Mutating a minibinder against a Paenibacillus PLAT domain

The target was a PLAT domain-containing protein from Paenibacillus, possibly a single domain of a larger protein. Its binding site combined exposed strands with neighboring loops, and the binder was a 69-residue minibinder. Nothing was tested at the bench, so all structures and effects on binding are model predictions.

Target sequence: MRKKLSIFSSSLLLGSSLLLPASVFADTVDTTSTNVLPSNVDNNQSNVQAAAFVSHWIDIVTADVADAGTDSIIWIKVIGENGTSGEILLANTSSNPFERGQTDQFNFRCEDVGKVKAIALRTDGSGWKAGWKVSSITFDGKAYNVPSGFFGETGPESTVLYPK

Starting binder sequence: QEKYILYITVTYKDGTVEEFLAPPSEIKGVNSKPDASKVSINIIEKRDANDPDRLVSEQIFDPKLRGQQ

Predicted structure:
């Protein structure tokens, strides 16, 4: 397979038939289910992003106060001189990000937007505990302002944050 | 239906690789792997019938990348 492996499985995450029979993929592309992740997606589907993708790091500290943590999904956009990235889900290997008092680190690559001017955070307001009080954000080594109060406490919310 | 789908690749310490798809709502159950050395998450935006799906980002958690010089 390759970097965009042809893997098709339902959302059940079952042994994901990662390996198609070799004889099948020789010239018989229509025999594979391509509706999950198009293994034959033209590399041009993401060519604008793949060739110009750049890496970012963000460190987020959740405040060490009662109820500061969130179970919600947190998304980011990178806003720069040349445009705004698509949305990125902040995830890493932790199953419990954004717990009270916790530092979480994220690395992602996205469209090169030129010199970064701001970031936008969005919470989807999901989960048992939605509200989120942030203590600090460092994006690409620079300190940024944080969302005010308990971000997303009343539901989905987004905000734009600037470097300090 | 979900606007995004995640294509997740887990590389384990023994070098084996696991790949699967998940919606964002299932991320907590699929991104945490105790023996993983690297996790890659491709975020794919699902588009309407007239537009192809779009890769929005590649996320890689590999602490060694941040510390390498």
């Amino acid at each position: 397979m390759r970097k965009k492996l042809s893997i098709f499985s339902s959302s059940l995450l079952l042994g994901s038939s990662l390996l198609l029979p070799a004889s099948v993929f020789a010239d018989t592309v229509d025999t594979t289910s391509t509706n999950v992740l198009p293994s034959n997606v033209d590399n041009n589907q993401s060519n604008v992003q793949a060739a110009a993708f750049v890496s970012h790091w963000i460190d987020i500290v959740t405040a060490d106060v009662a109820d500061a943590g969130t179970d919600s999904i947190i998304w980011i956009k990178v806003i720069g001189e040349n445009g705004t990235s698509g949305e990125i889900l902040l995830a890493n290997t932790s199953s419990n990000p954004f717990e009270r008092g916790q530092t979480d680190q994220f690395n992602f690559r996205c469209e090169d937007v030129g010199k970064v001017k701001a970031i936008a955070l969005r919470t989807d307001g999901s989960g048992w505990k939605a509200g989120w009080k942030v203590s600090s954000i460092t994006f690409d080594g620079k300190a940024y302002n944080v969302p005010s109060g308990f971000f997303g406490e009343t539901g989905p919310e987004s905000t734009v944050l600037y470097p300090k | 239906q979900e606007k995004y789908i995640l294509y997740i690749t887990v590389t384990y310490k023994d070098g084996t690789v696991e790949e699967f798809l998940a919606p964002p709502s299932e991320i907590k159950g699929v991104n945490s792997k105790p023996d993983a050395s690297k996790v890659s998450i491709n975020i794919i935006e699902k588009r309407d019938a007239n537009d192809p799906d779009r890769l929005v980002s590649e996320q890689i958690f590999d602490p060694k990348l941040r510390g390498q010089q």

The site offered nonpolar side chains (target F53, W75, I88, L89 and F108), charged ones (D59, E87, R109 and E111) and a polar loop from N92 to S95. The binder met it with a helix, several strands and a loop near its C-terminus. Each mutant was made from, and compared with, the parent sequence, meaning the best design up to that point. All mutations were in the binder.

F61W enlarged a loop residue that had packed against target N92 and T93. Binding-wise, the mutant was predicted to be severely impaired. No reliable complex emerged, perhaps because the larger indole ring could not be accommodated in this parent sequence.

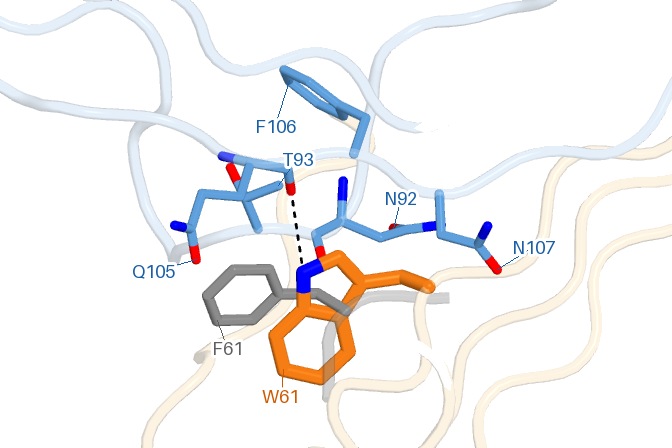
F61W near target N92, T93 and Q105, with the old side chain gray, the new one orange and target residues blue. Each close-up shows one of several predicted models, with close polar atoms joined by dashes; the text follows the consensus of the predictions, so the two can differ.

S57N changed a strand serine that lay against target I88 and C110. Predicted binding by this mutant trailed that of the parent sequence. Its placement on the target was uncertain; a larger polar amide may have fitted poorly beside these nonpolar residues.

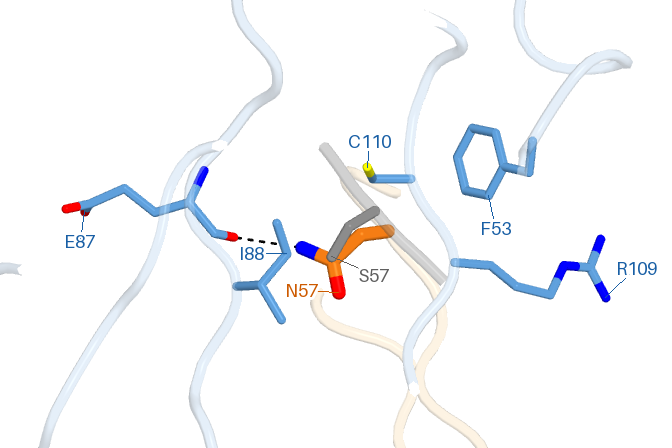
S57N with target I88, R109 and C110.

E26Q removed the charge from a helix residue that only grazed target S11. Computed binding after the mutation was essentially unchanged. The glutamine brushed target F8, the binder shifted, and its S32 lost a hydrogen bond to the backbone of target T93. The charge seemed to matter little here, and the parent sequence was kept.

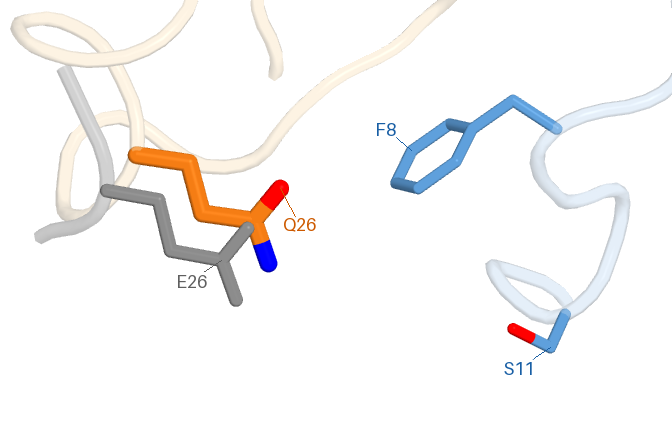
E26Q with target F8 and S11.

Y7Q+F20E+R54Y altered three strand positions. Y7 and F20 had no lasting contact with the target, while R54 skimmed target Q49 and G86. With these mutations present, the binder's hold was expected to stay about the same. The pose moved, but Q7 and E20 remained unengaged and Y54 scarcely reached target E111. Little was probably at stake at these positions, and the mutations were not adopted.

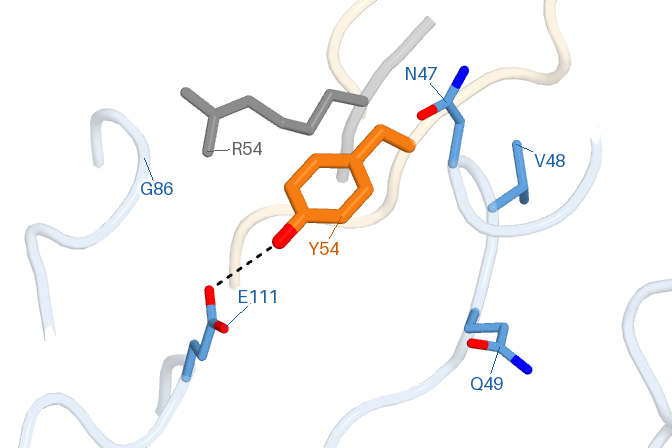
R54Y with target Q49, G86 and E111.

L6V+F20L+D53E shortened a strand leucine that packed on target L89 and changed two residues without stable contacts. The predicted verdict was much worse binding. The model could not settle on a complex. Valine may have fallen short of L89, but its effect could not be separated from those of the other mutations.

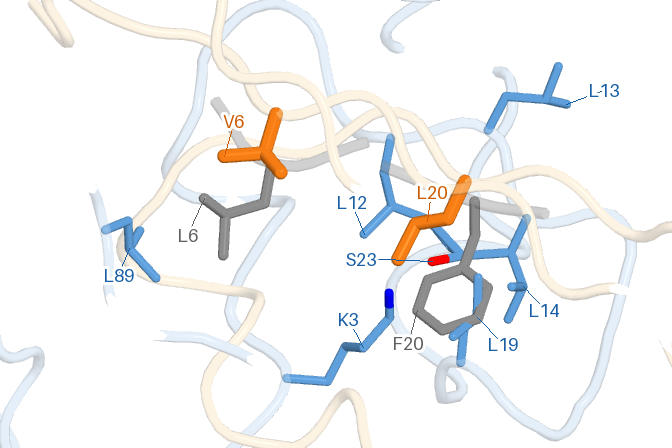
L6V and F20L with target residues including L13, L19 and L89.

Y7L+P52D+F61H replaced two residues that made no regular contact, along with the phenylalanine resting on target N92 and T93. Predicted affinity was diminished versus the parent sequence, and no dependable pose was found. Histidine may have packed less well, or losing the proline may have loosened its loop.

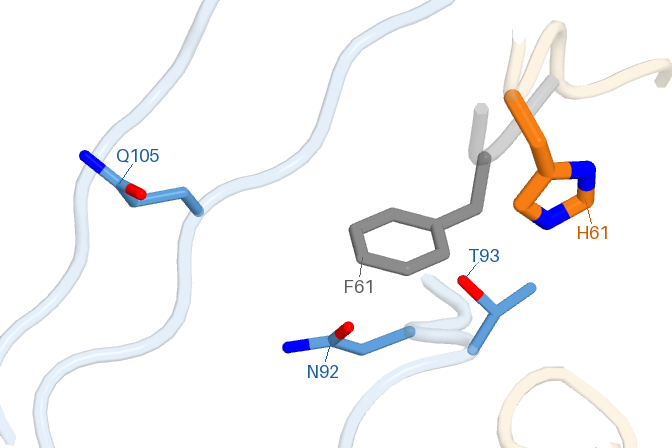
F61H with target N92, T93 and Q105.

N31L+F61W paired the tryptophan with a mutation in the helix, where N31 had hydrogen-bonded to the backbone of target N92 and S94. F61 had packed on target N92 and T93. Binding-wise, the mutant was predicted to be improved, and it became the parent sequence. L31 packed on target S95, while W61 kept the old packing and added a hydrogen bond to the N92 backbone. In the shifted pose, binder R54 formed a salt bridge with target E111 and binder S57 bonded to the backbone of target R109, although binder S32 and V39 lost their contacts with the polar loop.

Since F61W alone had fared badly, its effect depended on position 31. Releasing the asparagine's hydrogen bonds may have let the binder move to suit the indole, but N31L was never tried alone.

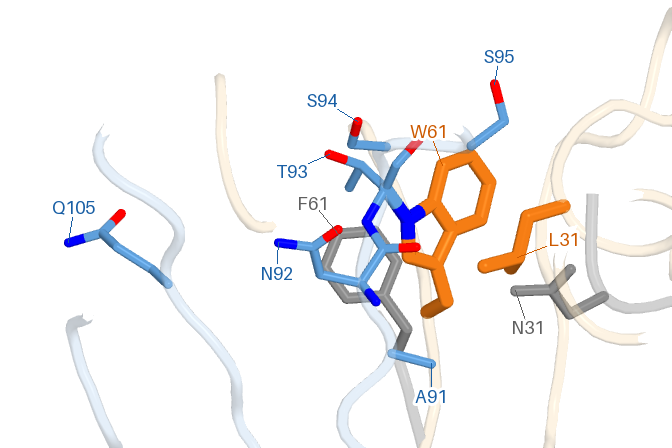
N31L and F61W along target A91 to S95.

K46L put a nonpolar side chain at a loop position with no persistent target contact. Modelled binding fell behind that of the parent sequence. L46 packed on target W75, and binder L31 and Q59 gained contacts. However, binder I43 came off target I88 and L89, and the salt bridge from binder R54 to target E111 broke. The shift apparently cost more than the new packing supplied.

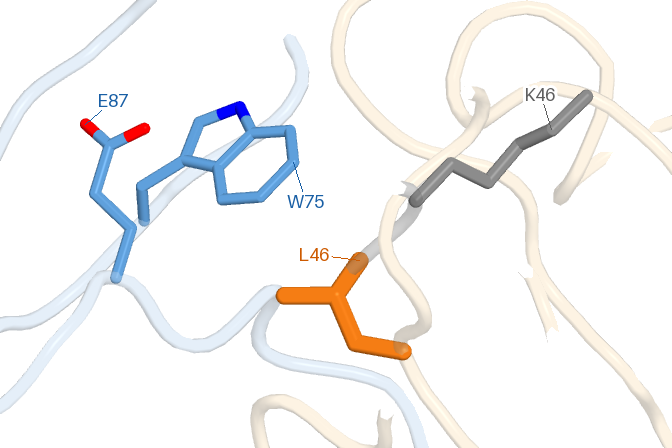
K46L near target W75 and E87, with the old binder laid onto the new pose.

E18M changed a strand glutamate that had no steady partner on the target. Predicted binding after the mutation was sharply reduced. No credible pose remained, and the contacts did not explain why.

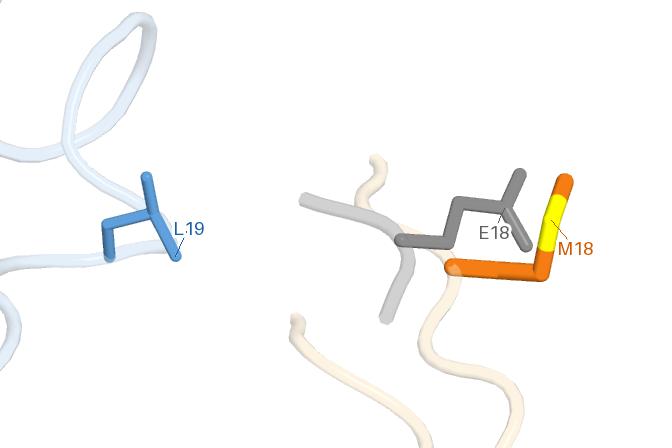
E18M with target L19.

E18Q+F20H+E58D changed two noncontacting strand residues and shortened a loop glutamate. E58 had packed on target F53 and held target R109 through both a salt bridge and a backbone hydrogen bond. With these mutations, the binder's hold was predicted to tighten, and all three were carried forward. D58 kept both links to R109 and packed against it in place of F53. Binder A36 and V39 settled onto the polar loop, while L31 lost its packing on target S95 and W61 its bond to target N92. The shorter acid may have drawn the binder closer to R109, though no mutant isolated its contribution.

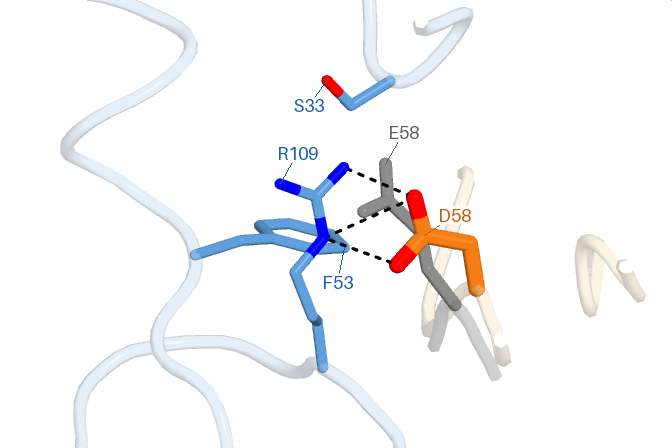
E58D with target F53 and R109, the old binder laid onto the new pose.

L21I+L31N+Q59A changed a noncontacting strand leucine, restored asparagine where L31 now only skirted the polar loop, and trimmed a glutamine that packed on target F108. The computed verdict was greatly worsened binding, with no trustworthy complex. Lost packing at position 59 was a plausible cause, as was bringing N31 back alongside W61.

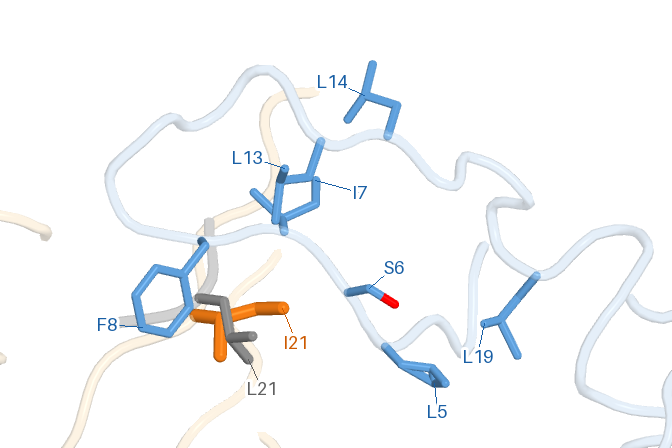
L21I with target residues including F8, L13 and L14.

Q59N shortened the same glutamine on target F108 by one methylene. Predicted affinity was far below that of the parent sequence, and the binder could not be placed with confidence. Because the amide was retained, the result suggested that reach mattered, which also fitted the alanine-containing mutant.

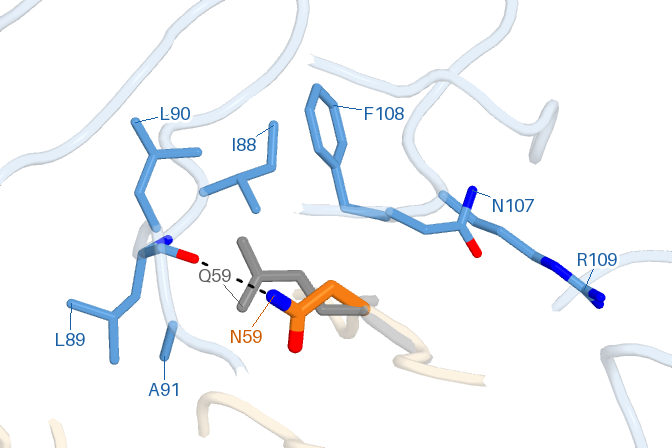
Q59N with target I88, L89 and F108.

S57W replaced the serine, which now packed on target I88 and hydrogen-bonded to the backbone of target R109. Binding-wise, the mutant was predicted to be heavily impaired. The tryptophan spread over target F53, S85, G86, I88, C110 and E111, but the hydrogen bond vanished. Binder I27 also left target I73, and binder L55 left F53. The bulky ring probably displaced the binder from a better fit.

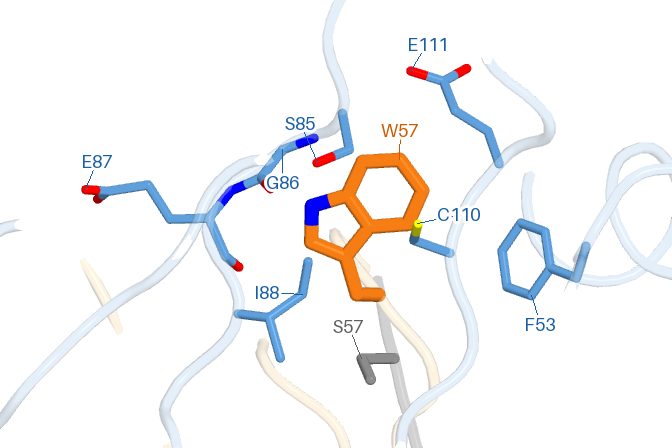
S57W with target F53, I88, C110 and E111.

L55T+S57F+R66N changed that serine again, together with L55, which packed on target F53, and R66, which lay on target W57 and Q105 and formed a salt bridge with target D59. Predicted binding lagged far behind that of the parent sequence. T55 made no lasting contact, and N66 retained only the packing on target W57. F57 covered target F53, G86, C110 and E111 without bonding to R109. Binder I43 gained packing, while I27 and V56 lost some. Any of these losses could have contributed, though the outcome again fitted a need for a small residue at binder position 57.

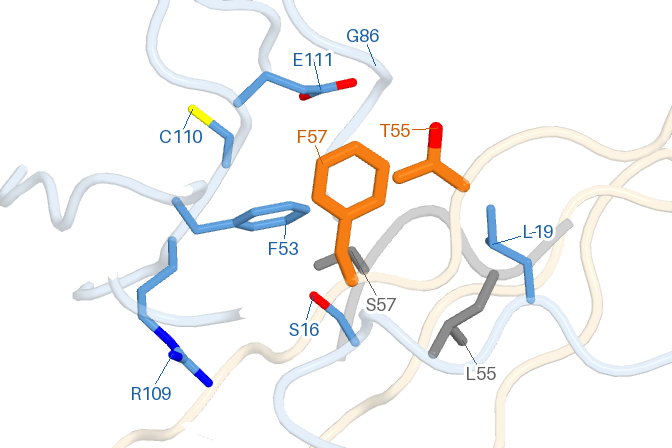
S57F and L55T with target F53, G86, C110 and E111.

D58N+R66F removed the charges that paired binder D58 with target R109 and binder R66 with target D59. Computed binding after these mutations was greatly reduced. N58 kept only its backbone hydrogen bond to R109, and F66 packed on target W57 and N107. The binder shifted, picking up target N35 and L37 but losing contacts from its I27, A36 and V39. The missing salt bridges were the likely cause, though their separate shares were unknown.

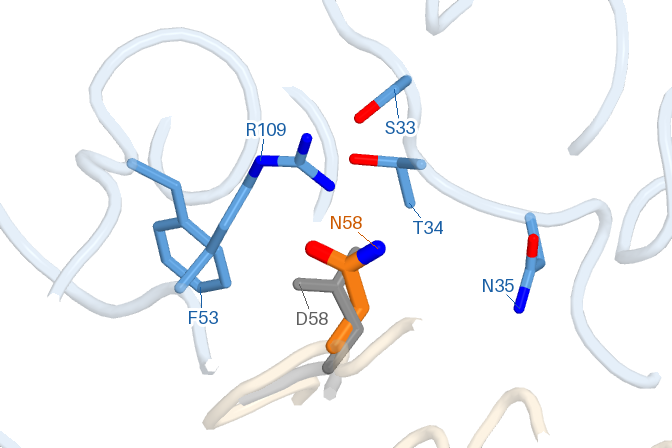
D58N with target N35, F53 and R109.

E26Q was made again, this time in a parent sequence where E26 had no steady target contact. With it present, the binder's hold was expected to tighten, and the mutation was kept. Q26 made no stable contact either. The pose shifted so that the backbone of binder D62 hydrogen-bonded to target N107, while binder V39 left target N92. The benefit appeared indirect and dependent on context, since the same mutation had earlier been neutral.

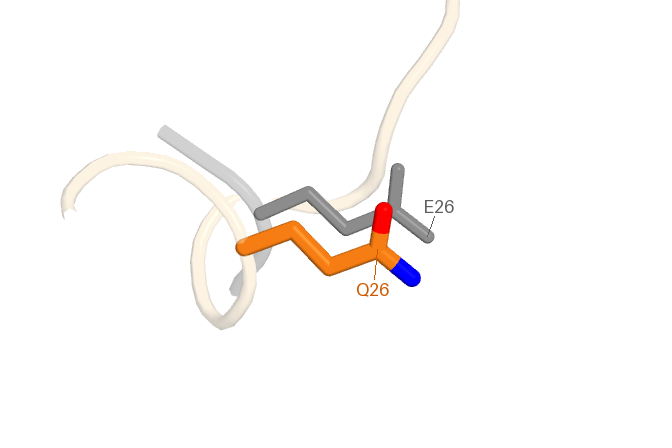
E26Q, with no target residue close enough to be drawn.

Y4L replaced a strand tyrosine that packed on target W75 and hydrogen-bonded to target E87. The predicted verdict was far weaker binding, and no convincing pose was obtained. Leucine offered neither an aromatic face for the tryptophan nor a hydroxyl for the glutamate, and either loss could have mattered.

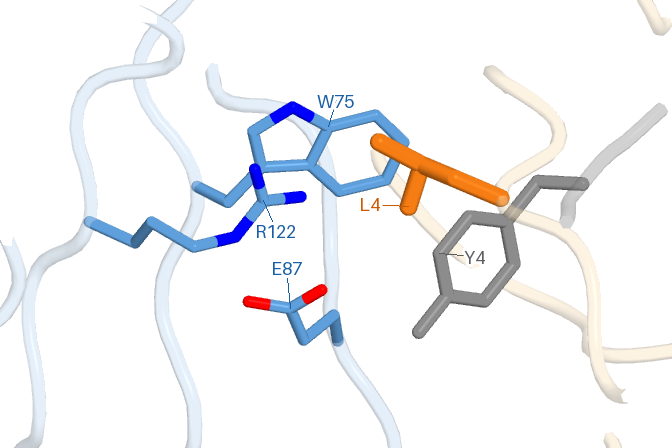
Y4L near target W75 and E87, with the mutant laid onto the parent's pose.

L21I+D58E+P63R changed a leucine that lightly touched target L13 and S16, the aspartate that packed on target F53 and R109 and paired with the latter's charge, and a noncontacting loop proline. Predicted affinity was greatly diminished versus the parent sequence, with no reliable complex. Glutamate had served in earlier designs but may have been too long for this pose. L21I, present in another poor mutant, and the loss of proline were also possible causes.

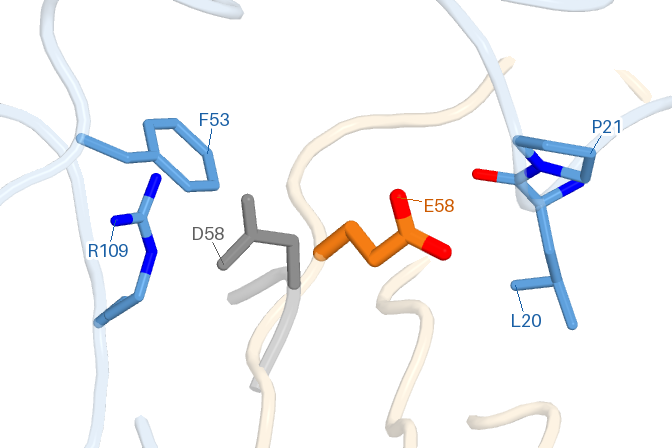
D58E near target F53 and R109, with the mutant laid onto the parent's pose.

The best design overall carried E18Q+F20H+E26Q+N31L+E58D+F61W. It was predicted to bind far better than the starting design, with a confidently modelled interface.

Final binder sequence: QEKYILYITVTYKDGTVQEHLAPPSQIKGVLSKPDASKVSINIIEKRDANDPDRLVSDQIWDPKLRGQQ

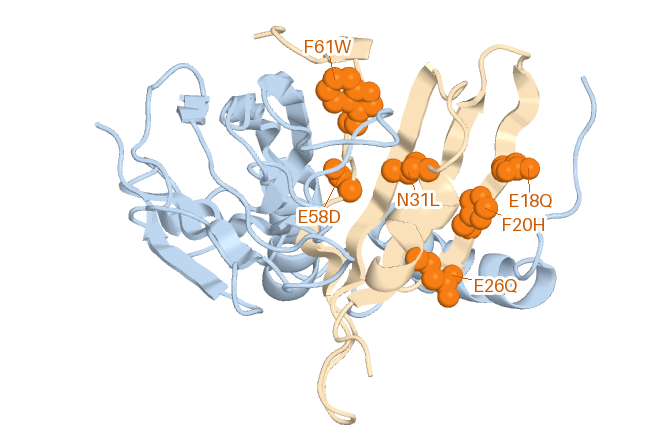
The final complex, with the target pale blue, the binder pale orange and side chains that differ from the start as orange spheres.

The predictions favored a binder that ran closely along the target strand from Q105 to R109, making backbone hydrogen bonds from binder positions 59, 61 and 62. This went with a small serine at 57, an acid at 58 (aspartate in the best design) facing target R109, and a full-length glutamine at 59. Tryptophan at 61 bridged that strand and target N92 and T93, but was favored only in designs with leucine at 31. Binder arginines at 54 and 66 paired with target E111 and D59. Tyrosine at 4 suited target W75 and E87, while nonpolar binder residues at 27, 43, 55, 56 and 60 covered the surface around target F53, I88 and L89.

The predictions argued against enlarging binder position 57, shortening 59, replacing Y4 with leucine, or removing the charges at 58 and 66 together. They also disfavored the nonpolar substitutions tried at 18 and 46. Extra packing was no advantage when it came at the expense of established contacts.